The target was an ester cyclase from Natrialbaceae.

Target sequence: MTAPPRSEANKAIVDRWVAEYWDERNPDIVDELAADDMLLRYPLGGESRGHEEIKTRIIGFDGLFPDYNCELTAELIAEGDRVVALWEAEGTHTGPAWELPIGVLPAGSGRTIRYTGIAVYRVRDGKIIEEYGEGDYLGVVRQLGLVDP

Starting minibinder sequence: GEEEYQKDLAEIKRILDKTAGTDSKYAKVALGNARFYYEQAKEDPGAVPYAFRALRLAFRLFPELAELVN

Co-folded model of the target and the binder:
């Protein structure tokens, strides 16, 4: 019996992470799939390191956008210890005020966002050690009404 | 109906009051979401499920909160 190739095993881990952490906003998956010192970094949401911060991040985000959903738009690309995901996401802000570098989104704004992005994951020993994402955040801040069109 | 709505509001409030003393900063985030949606639910019954969702997430991630509510 042979284990699946590293690239396929790493893709399976990232596929579950996108579905459970981002799409379902389930913090429990952090205990299973994230390395103890995992770094999660995005321009708009900033940096989170370790299980406590990464769980808190998604719990907070679930309150902001309780209908948020995220799905892959292409097959995952893997090479070495890296996996690349192309994704799209959407949600409506019905939650608390959200303090962002560009300004404060007032509570219950009703603003809807729909955007795309790319994330690069690093996987070591069956655990995610790093997620770095980029996205259409100019589009997001316009949709939130935080900058003029 | 109205009777169930008032029962739900009272239950959410009871849980929030009992858990207010937690010193876990991460539990406070989850409970803060629940309190936000609870305040909305006083004027909009449609917010009740969101308050319960936030509470379920809080208790799922921080099961020790159940000791405060017993």
């Amino acid at each position: 019996m042979t284990a699946p190739p590293r690239s396929e095993a790493n893709k399976a881990i990232v596929d579950r992470w996108v579905a459970e952490y981002w799409d379902e906003r389930n913090p429990d998956i952090v205990d299973e799939l994230a390395a103890d010192d995992m770094l999660l970094r995005y321009p708009l949401g900033g940096e989170s390191r370790g299980h406590e911060e990464i769980k808190t991040r998604i719990i907070g985000f679930d309150g902001l956008f309780p209908d948020y959903n995220c799905e892959l738009t292409a097959e995952l690309i893997a090479e070495g210890d890296r996996v690349v995901a192309l994704w799209e996401a959407e949600g409506t802000h019905t939650g608390p005020a959200w303090e962002l570098p560009i300004g404060v989104l007032p509570a219950g704004s009703g603003r809807t966002i729909r955007y795309t992005g790319i994330a690069v994951y690093r996987v070591r020993d069956g655990k995610i050690i790093e997620e770095y994402g980029e996205g259409d955040y100019l589009g997001v801040v316009r949709q939130l009404g935080l900058v003029d069109p | 109906g109205e009777e169930e709505y008032q029962k739900d509001l009272a239950e959410i409030k009871r849980i929030l009051d009992k858990t207010a003393g937690t010193d876990s900063k991460y539990a406070k985030v989850a409970l803060g979401n629940a309190r936000f949606y609870y305040e909305q639910a006083k004027e909009d019954p449609g917010a009740v499920p969101y308050a319960f969702r936030a509470l379920r997430l809080a208790f799922r991630l921080f099961p020790e909160l159940a000791e405060l509510v017993n």

All structures and changes in binding reported here were computed, not measured.

## Mutant 1: R53F

Arg53, in the binder's third helix, formed a salt bridge with the target's Asp62 while lying near the like charge of its Arg25. R53F was predicted to render the binder far less potent than the starting design. No reliable bound pose emerged. Removing the charge should have relieved any repulsion, but the salt bridge apparently mattered more.

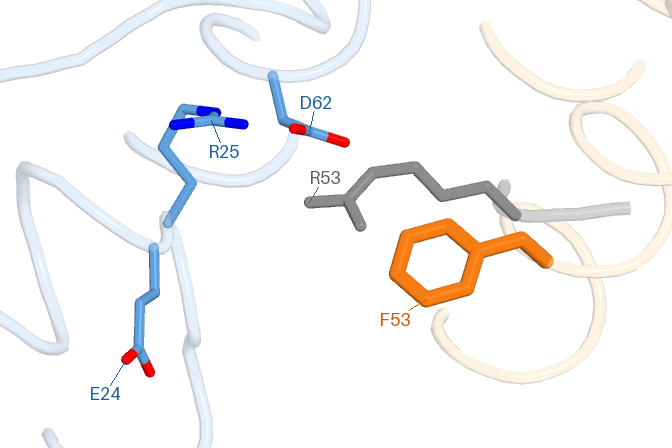
R53F beside the target's Glu24, Arg25 and Asp62, with the old side chain in gray, the new one in orange and target residues in blue. Dashes in these pictures mark polar contacts in a single prediction; the text follows the consensus of the predictions, so the two can differ.

## Mutant 2: R53V

R53V replaced the same arginine, the partner of the target's Asp62, with a short, branched side chain. The predicted outcome was a large loss of affinity. The complex again could not be modelled with confidence. Since valine fared as poorly as phenylalanine, the missing charge was a likelier cause than the bulk of a ring.

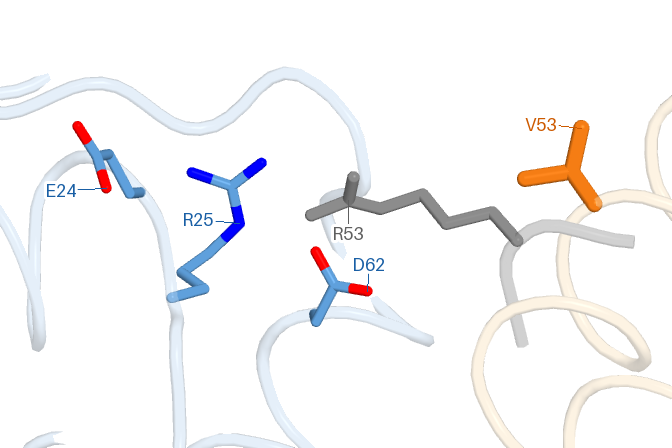
R53V near the target's Glu24, Arg25 and Asp62.

## Mutant 3: Y50W

Y50W enlarged a third-helix aromatic residue that rested against Pro66 in a target loop. With this edit, binding was likely to be much poorer. The mutant had no dependable pose. Aromatic rings often pack well against proline, but the broader indole may have been unable to fit as tyrosine did.

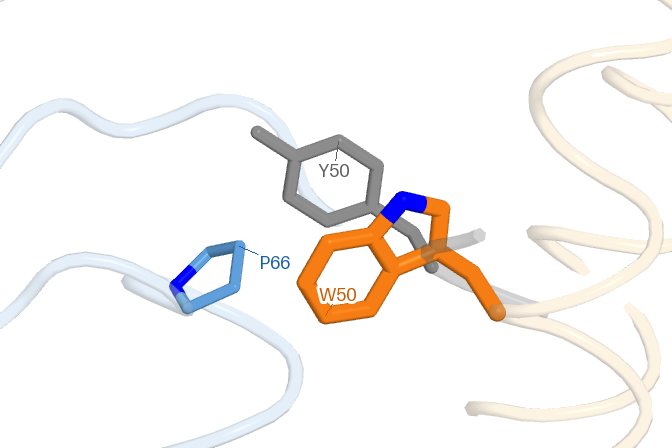
Y50W with the target's Pro66.

## Mutant 4: Y37A

Y37A truncated a second-helix tyrosine that packed against the target's Gly63, Thr94 and Gly95, hydrogen bonding to Thr94 and to the backbone of both glycines. Given this edit, the binder was expected to bind far worse. No convincing complex was obtained. Glycines leave the backbone accessible, and a methyl group could presumably neither cover that surface nor bond to it.

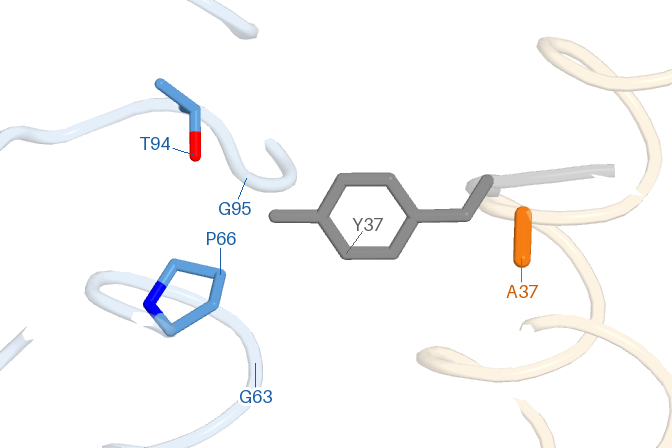
Y37A facing the target's Gly63, Pro66, Thr94 and Gly95.

## Mutant 5: F36H

F36H changed a second-helix phenylalanine that lay against the target's Gly95, Pro96 and Ala107. The prediction classed it as affinity-enhancing, and the mutant became the running best. His36 gave up Ala107 but kept the other packing and added hydrogen bonds to the backbone of Thr94 and Gly95. The binder's Gln40 also gained a bond to the Thr94 backbone. A polar ring probably suited this loop because it could both cover the surface and satisfy exposed peptide groups.

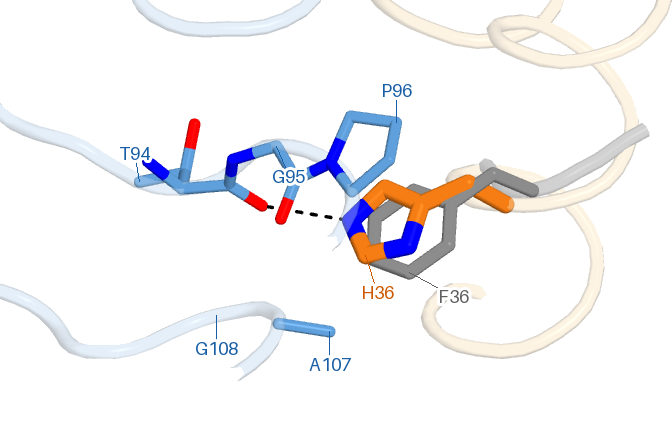
F36H beside the target's Thr94, Gly95, Pro96 and Ala107.

## Mutant 6: L57M

L57M was introduced in the third helix of the new running best, where leucine only grazed the target's Pro27 and Asp62. Binding was predicted to stay about the same, and the edit was not kept. The longer, flexible Met57 settled against the target's Pro27 and Ile59, but this packing seemingly brought no net benefit.

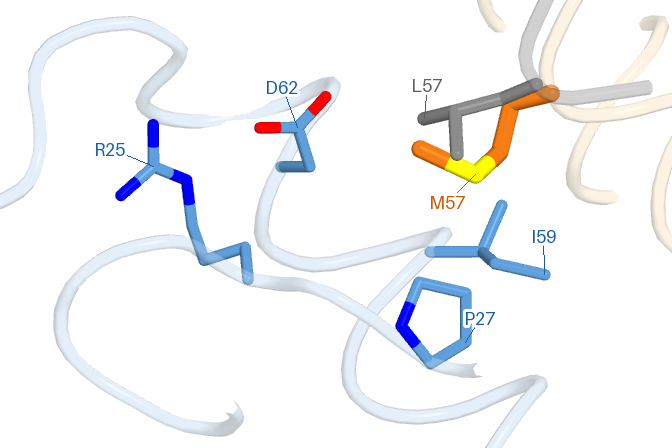
L57M among the target's Arg25, Pro27, Ile59 and Asp62.

## Mutant 7: Y26L

Y26L replaced a second-helix tyrosine that leaned on the target's Thr56. It left the binder neither more nor less potent in the model and was set aside. Leu26 contacted the target's Lys55, Thr56 and Ile59, while the binder's Val29 lost its packing on Thr56 and its Tyr37 lost that on Gly63. The gains and losses may have cancelled.

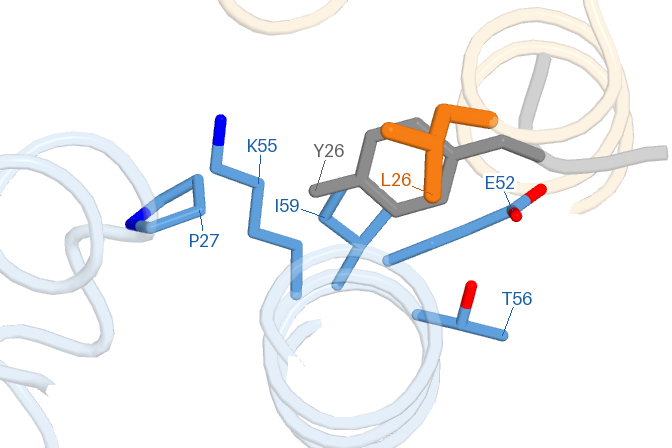
Y26L near the target's Glu52, Lys55, Thr56 and Ile59.

## Mutant 8: R60Y

R60Y removed a third-helix arginine that formed a salt bridge with the target's Asp28. A loss of affinity was predicted. Tyr60 packed against the target's Pro27 and Asp28 and hydrogen bonded to the latter, and the binder's Leu57 reached Ile59. These contacts apparently did not compensate for losing a flexible, positive side chain beside an acidic residue.

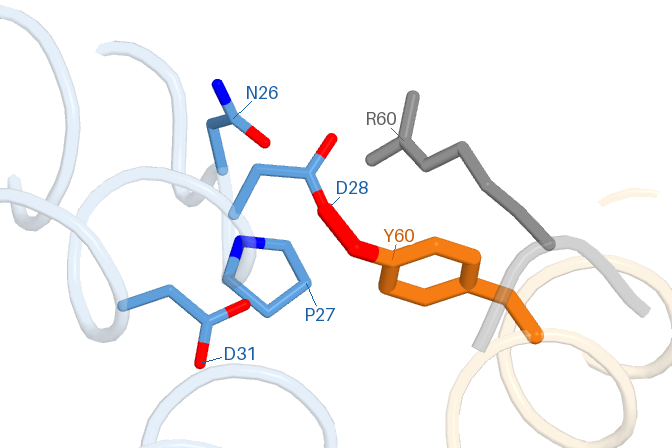
R60Y with the target's Asn26, Pro27, Asp28 and Asp31.

## Mutant 9: R53Y

R53Y offered a hydroxyl-bearing ring in place of the arginine paired with the target's Asp62. Binding was likely to be far poorer than that of the running best. No trustworthy pose was found. Although tyrosine can donate a hydrogen bond, it shared the lack of charge of phenylalanine and valine, which again pointed to the salt bridge.

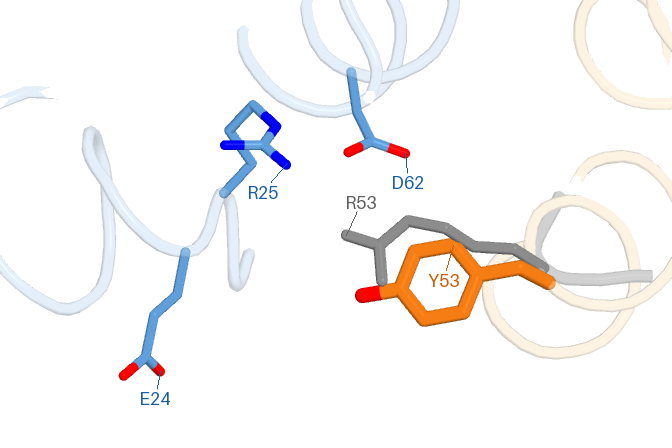
R53Y laid onto the pose of the running best, near the target's Glu24, Arg25 and Asp62.

## Mutant 10: A30I

A30I enlarged a second-helix alanine that made only glancing contact with the target's Ile59. The binder was expected to bind much worse with it. Ile30 did pack against Ile59, so the contacts alone did not explain the loss. A bulky, branched side chain may have crowded a position where the two proteins needed to approach closely.

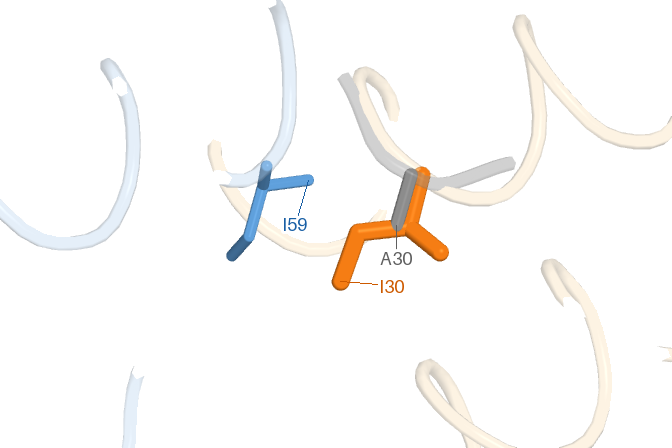
A30I opposite the target's Ile59.

## Mutant 11: Y37L

Y37L put leucine in place of the tyrosine that packed and hydrogen bonded with the target's Gly63, Thr94 and Gly95. The edit was computed to be strongly affinity-reducing. Its binding mode remained uncertain. Leucine supplied more hydrophobic bulk than alanine, but probably lacked the flat shape and polar tip that this site favored.

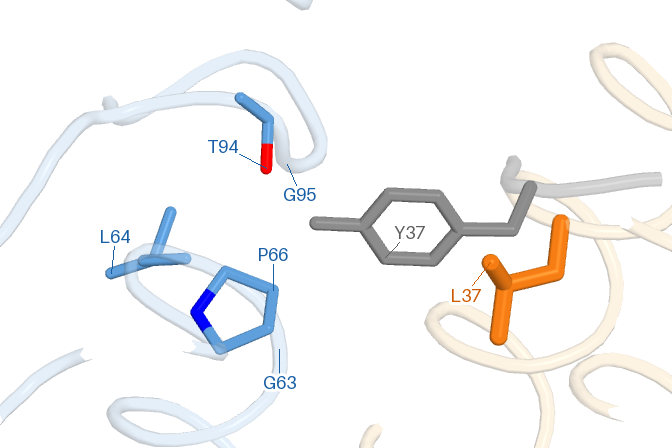
Y37L facing the target's Gly63, Leu64, Pro66, Thr94 and Gly95.

## Mutant 12: Y37M

Y37M introduced a flexible chain where tyrosine had bridged the target's Gly63 and the loop holding Thr94 and Gly95. Binding was predicted to weaken greatly. The mutant could not be docked with any certainty. Methionine adapts well to uneven surfaces, but that was seemingly no substitute for a rigid, hydrogen-bonding ring.

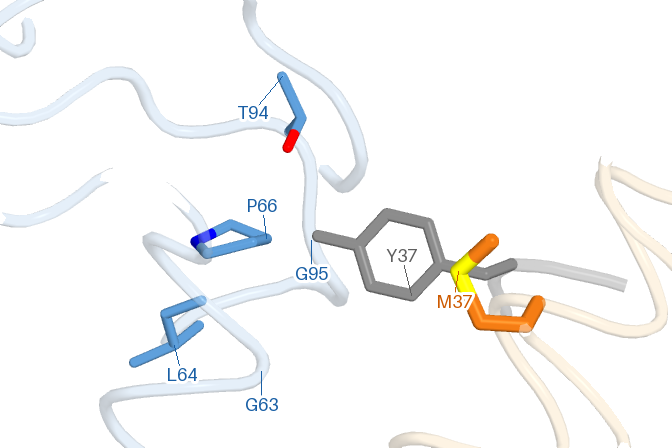
Y37M near the target's Gly63, Leu64, Pro66, Thr94 and Gly95.

## Mutant 13: Y37Q

Y37Q placed an amide where tyrosine had bonded to the target's Gly63, Thr94 and Gly95. It rendered the binder far less potent in the prediction. Once more, no well-defined complex formed. Glutamine can make hydrogen bonds, so polarity alone appeared insufficient. Taken together, the replacements suggested a need for tyrosine's reach and shape, although none separated the ring's role from the hydroxyl's.

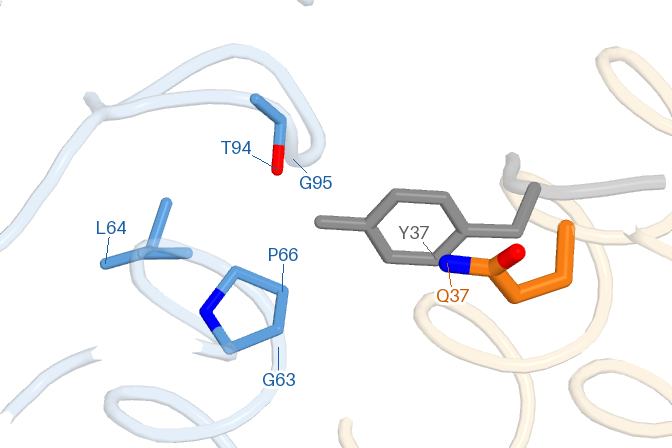
Y37Q beside the target's Gly63, Leu64, Pro66, Thr94 and Gly95.

## Mutant 14: Y50W

Y50W was tried again, now alongside His36, at the tyrosine that packed against the target's Pro66. The predicted outcome was a large loss of affinity. This time a pose was available, in which Trp50 scarcely reached Pro66 and the binder's Tyr37 no longer packed on Gly63. The larger ring thus seemed to fit poorly and to disturb a neighboring anchor.

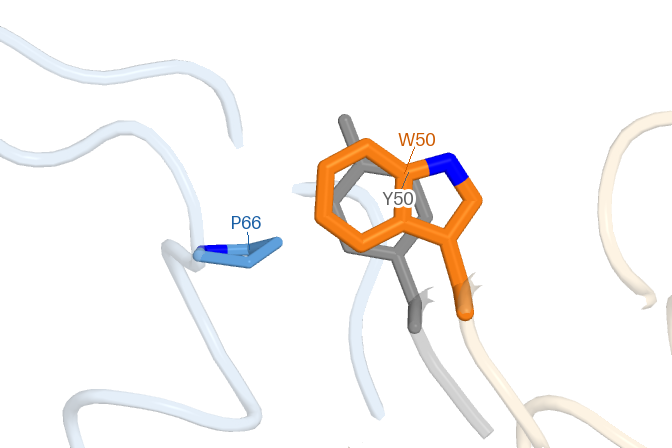
Y50W next to the target's Pro66.

## Mutant 15: F62A

F62A trimmed a phenylalanine in the loop after the binder's third helix, which had no persistent contact with the target. Binding was likely to be better, and this mutant became the running best. Ala62 made no steady contact either. However, the binder's Lys25 gained packing and a salt bridge with the target's Glu52, while its Tyr26 and Val29 lost their packing on Thr56. The effect was presumably indirect, perhaps a small shift in how the helices sat on the target.

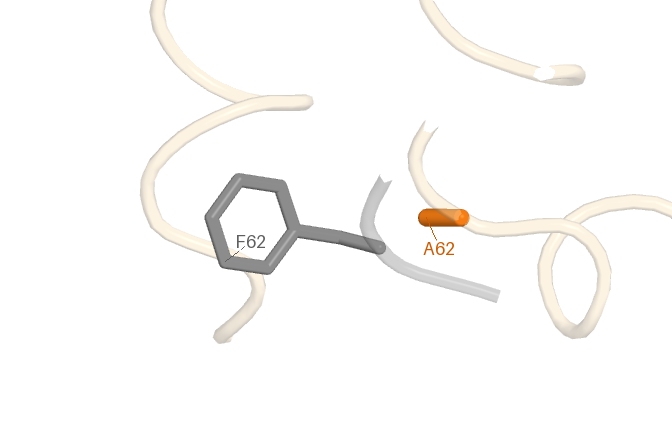
F62A, with no target residue close enough to be drawn.

## Mutant 16: E4Q

E4Q neutralized a first-helix glutamate that had no lasting contact with the target. The binder was expected to bind no differently, and the edit was not carried forward. Gln4 also stayed clear of the interface, so this charge was probably too remote to matter.

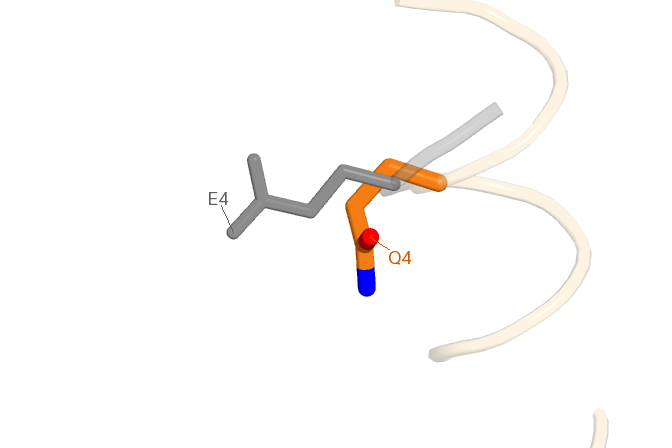
E4Q, with no target residue near enough to be shown.

## Mutant 17: L61V

L61V shortened a third-helix leucine that packed against the target's Pro27 and Ile59. It was predicted to be affinity-enhancing and joined F36H and F62A in the running best. Val61 retained only Pro27, but the binder's Leu57 now packed on the target's Ile59 and Asp62. The smaller side chain may have let the helix settle closer, improving its neighbor's fit.

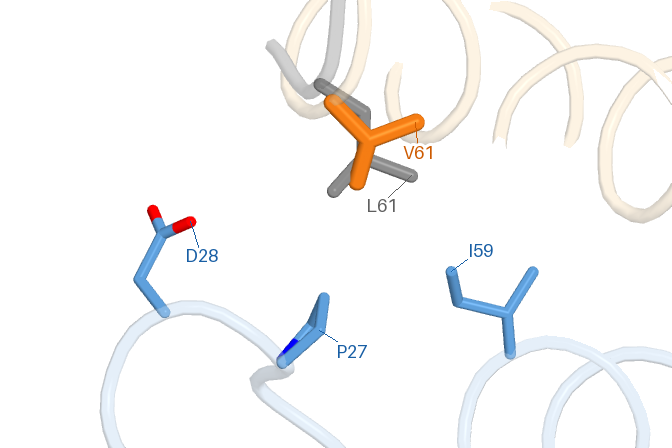
L61V among the target's Pro27, Asp28 and Ile59.

## Mutant 18: R60H

R60H replaced an arginine that, in this running best, hydrogen bonded to the target's Asn26 and formed a salt bridge with its Asp28. Binding was predicted to weaken, so arginine stayed. His60 packed against Asp28 and hydrogen bonded to it, but lost Asn26. As with tyrosine, a largely neutral ring appeared to be a poor exchange for arginine's charge and flexibility.

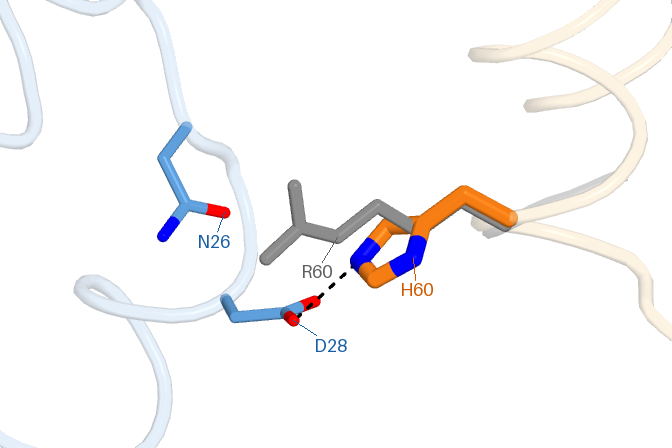
R60H near the target's Asn26 and Asp28.

## Mutant 19: L57M

L57M was revisited with Ala62 and Val61 in place and Leu57 now packed against the target's Pro27, Ile59 and Asp62. The edit was predicted to render the binder more potent and was kept. Met57 held the same partners, and the binder's Val61 regained Ile59. Its Arg60 exchanged the salt bridge with Asp28 for packing on Pro27 and Asp28, so that bridge was evidently not indispensable. Methionine may have used room opened by the intervening edits, which would explain why it had been neutral before.

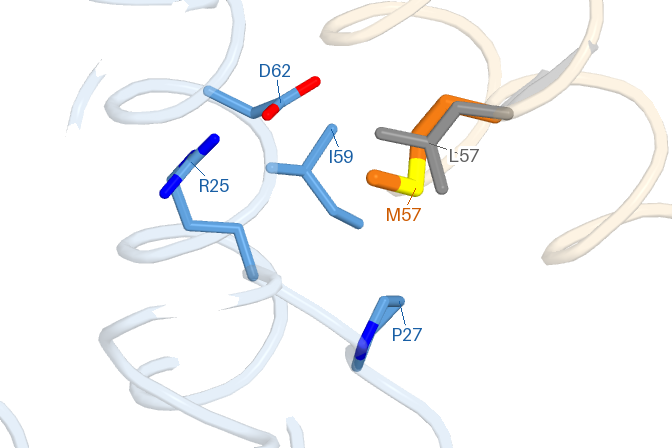
L57M beside the target's Arg25, Pro27, Ile59 and Asp62.

## What the predictions favored

The best design overall carried F36H+L57M+L61V+F62A. It had a confidently modelled interface and was predicted to bind far better than the starting design.

Final sequence: GEEEYQKDLAEIKRILDKTAGTDSKYAKVALGNARHYYEQAKEDPGAVPYAFRALRMAFRVAPELAELVN

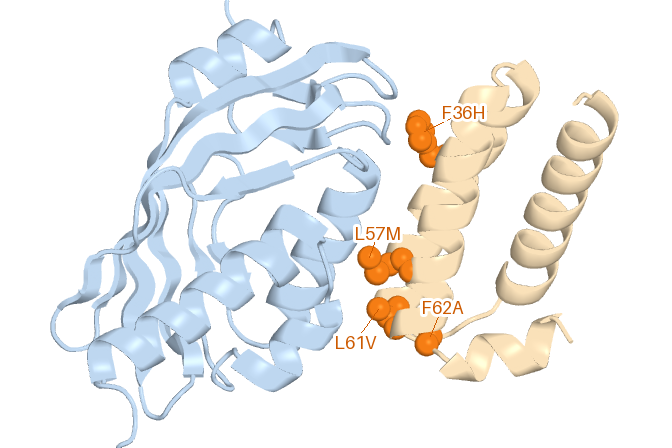
The final complex, with the target in pale blue, the binder in pale orange and side chains that differ from the start as orange spheres.

The predictions favored a binder that engaged the target through its second and third helices. The least tolerant positions tested were Tyr37, against the target's Gly63, Thr94 and Gly95; Arg53, paired with its Asp62; and Tyr50, on its Pro66. Backbone hydrogen bonds were a recurring feature, with the binder's His36 and Gln40 engaging the Thr94 loop and its Asn33 engaging Ile59. At position 36, a polar ring was preferred to phenylalanine.

Around the target's Pro27 and Ile59, the predictions favored flexible methionine at binder position 57 together with compact valine at 61 and alanine at 62. Arginine was preferred at 60, beside the target's Asp28, and the binder's Lys25 supplied a further charge pair with Glu52. Position 26 accepted tyrosine or leucine, and position 4 glutamate or glutamine.

The edits to avoid were those that removed the tyrosine at 37 or the charge at 53, enlarged positions 30 or 50, or put a ring at 60. Several of these added local contacts yet lowered predicted affinity, so the target appeared to reward overall fit more than extra bulk.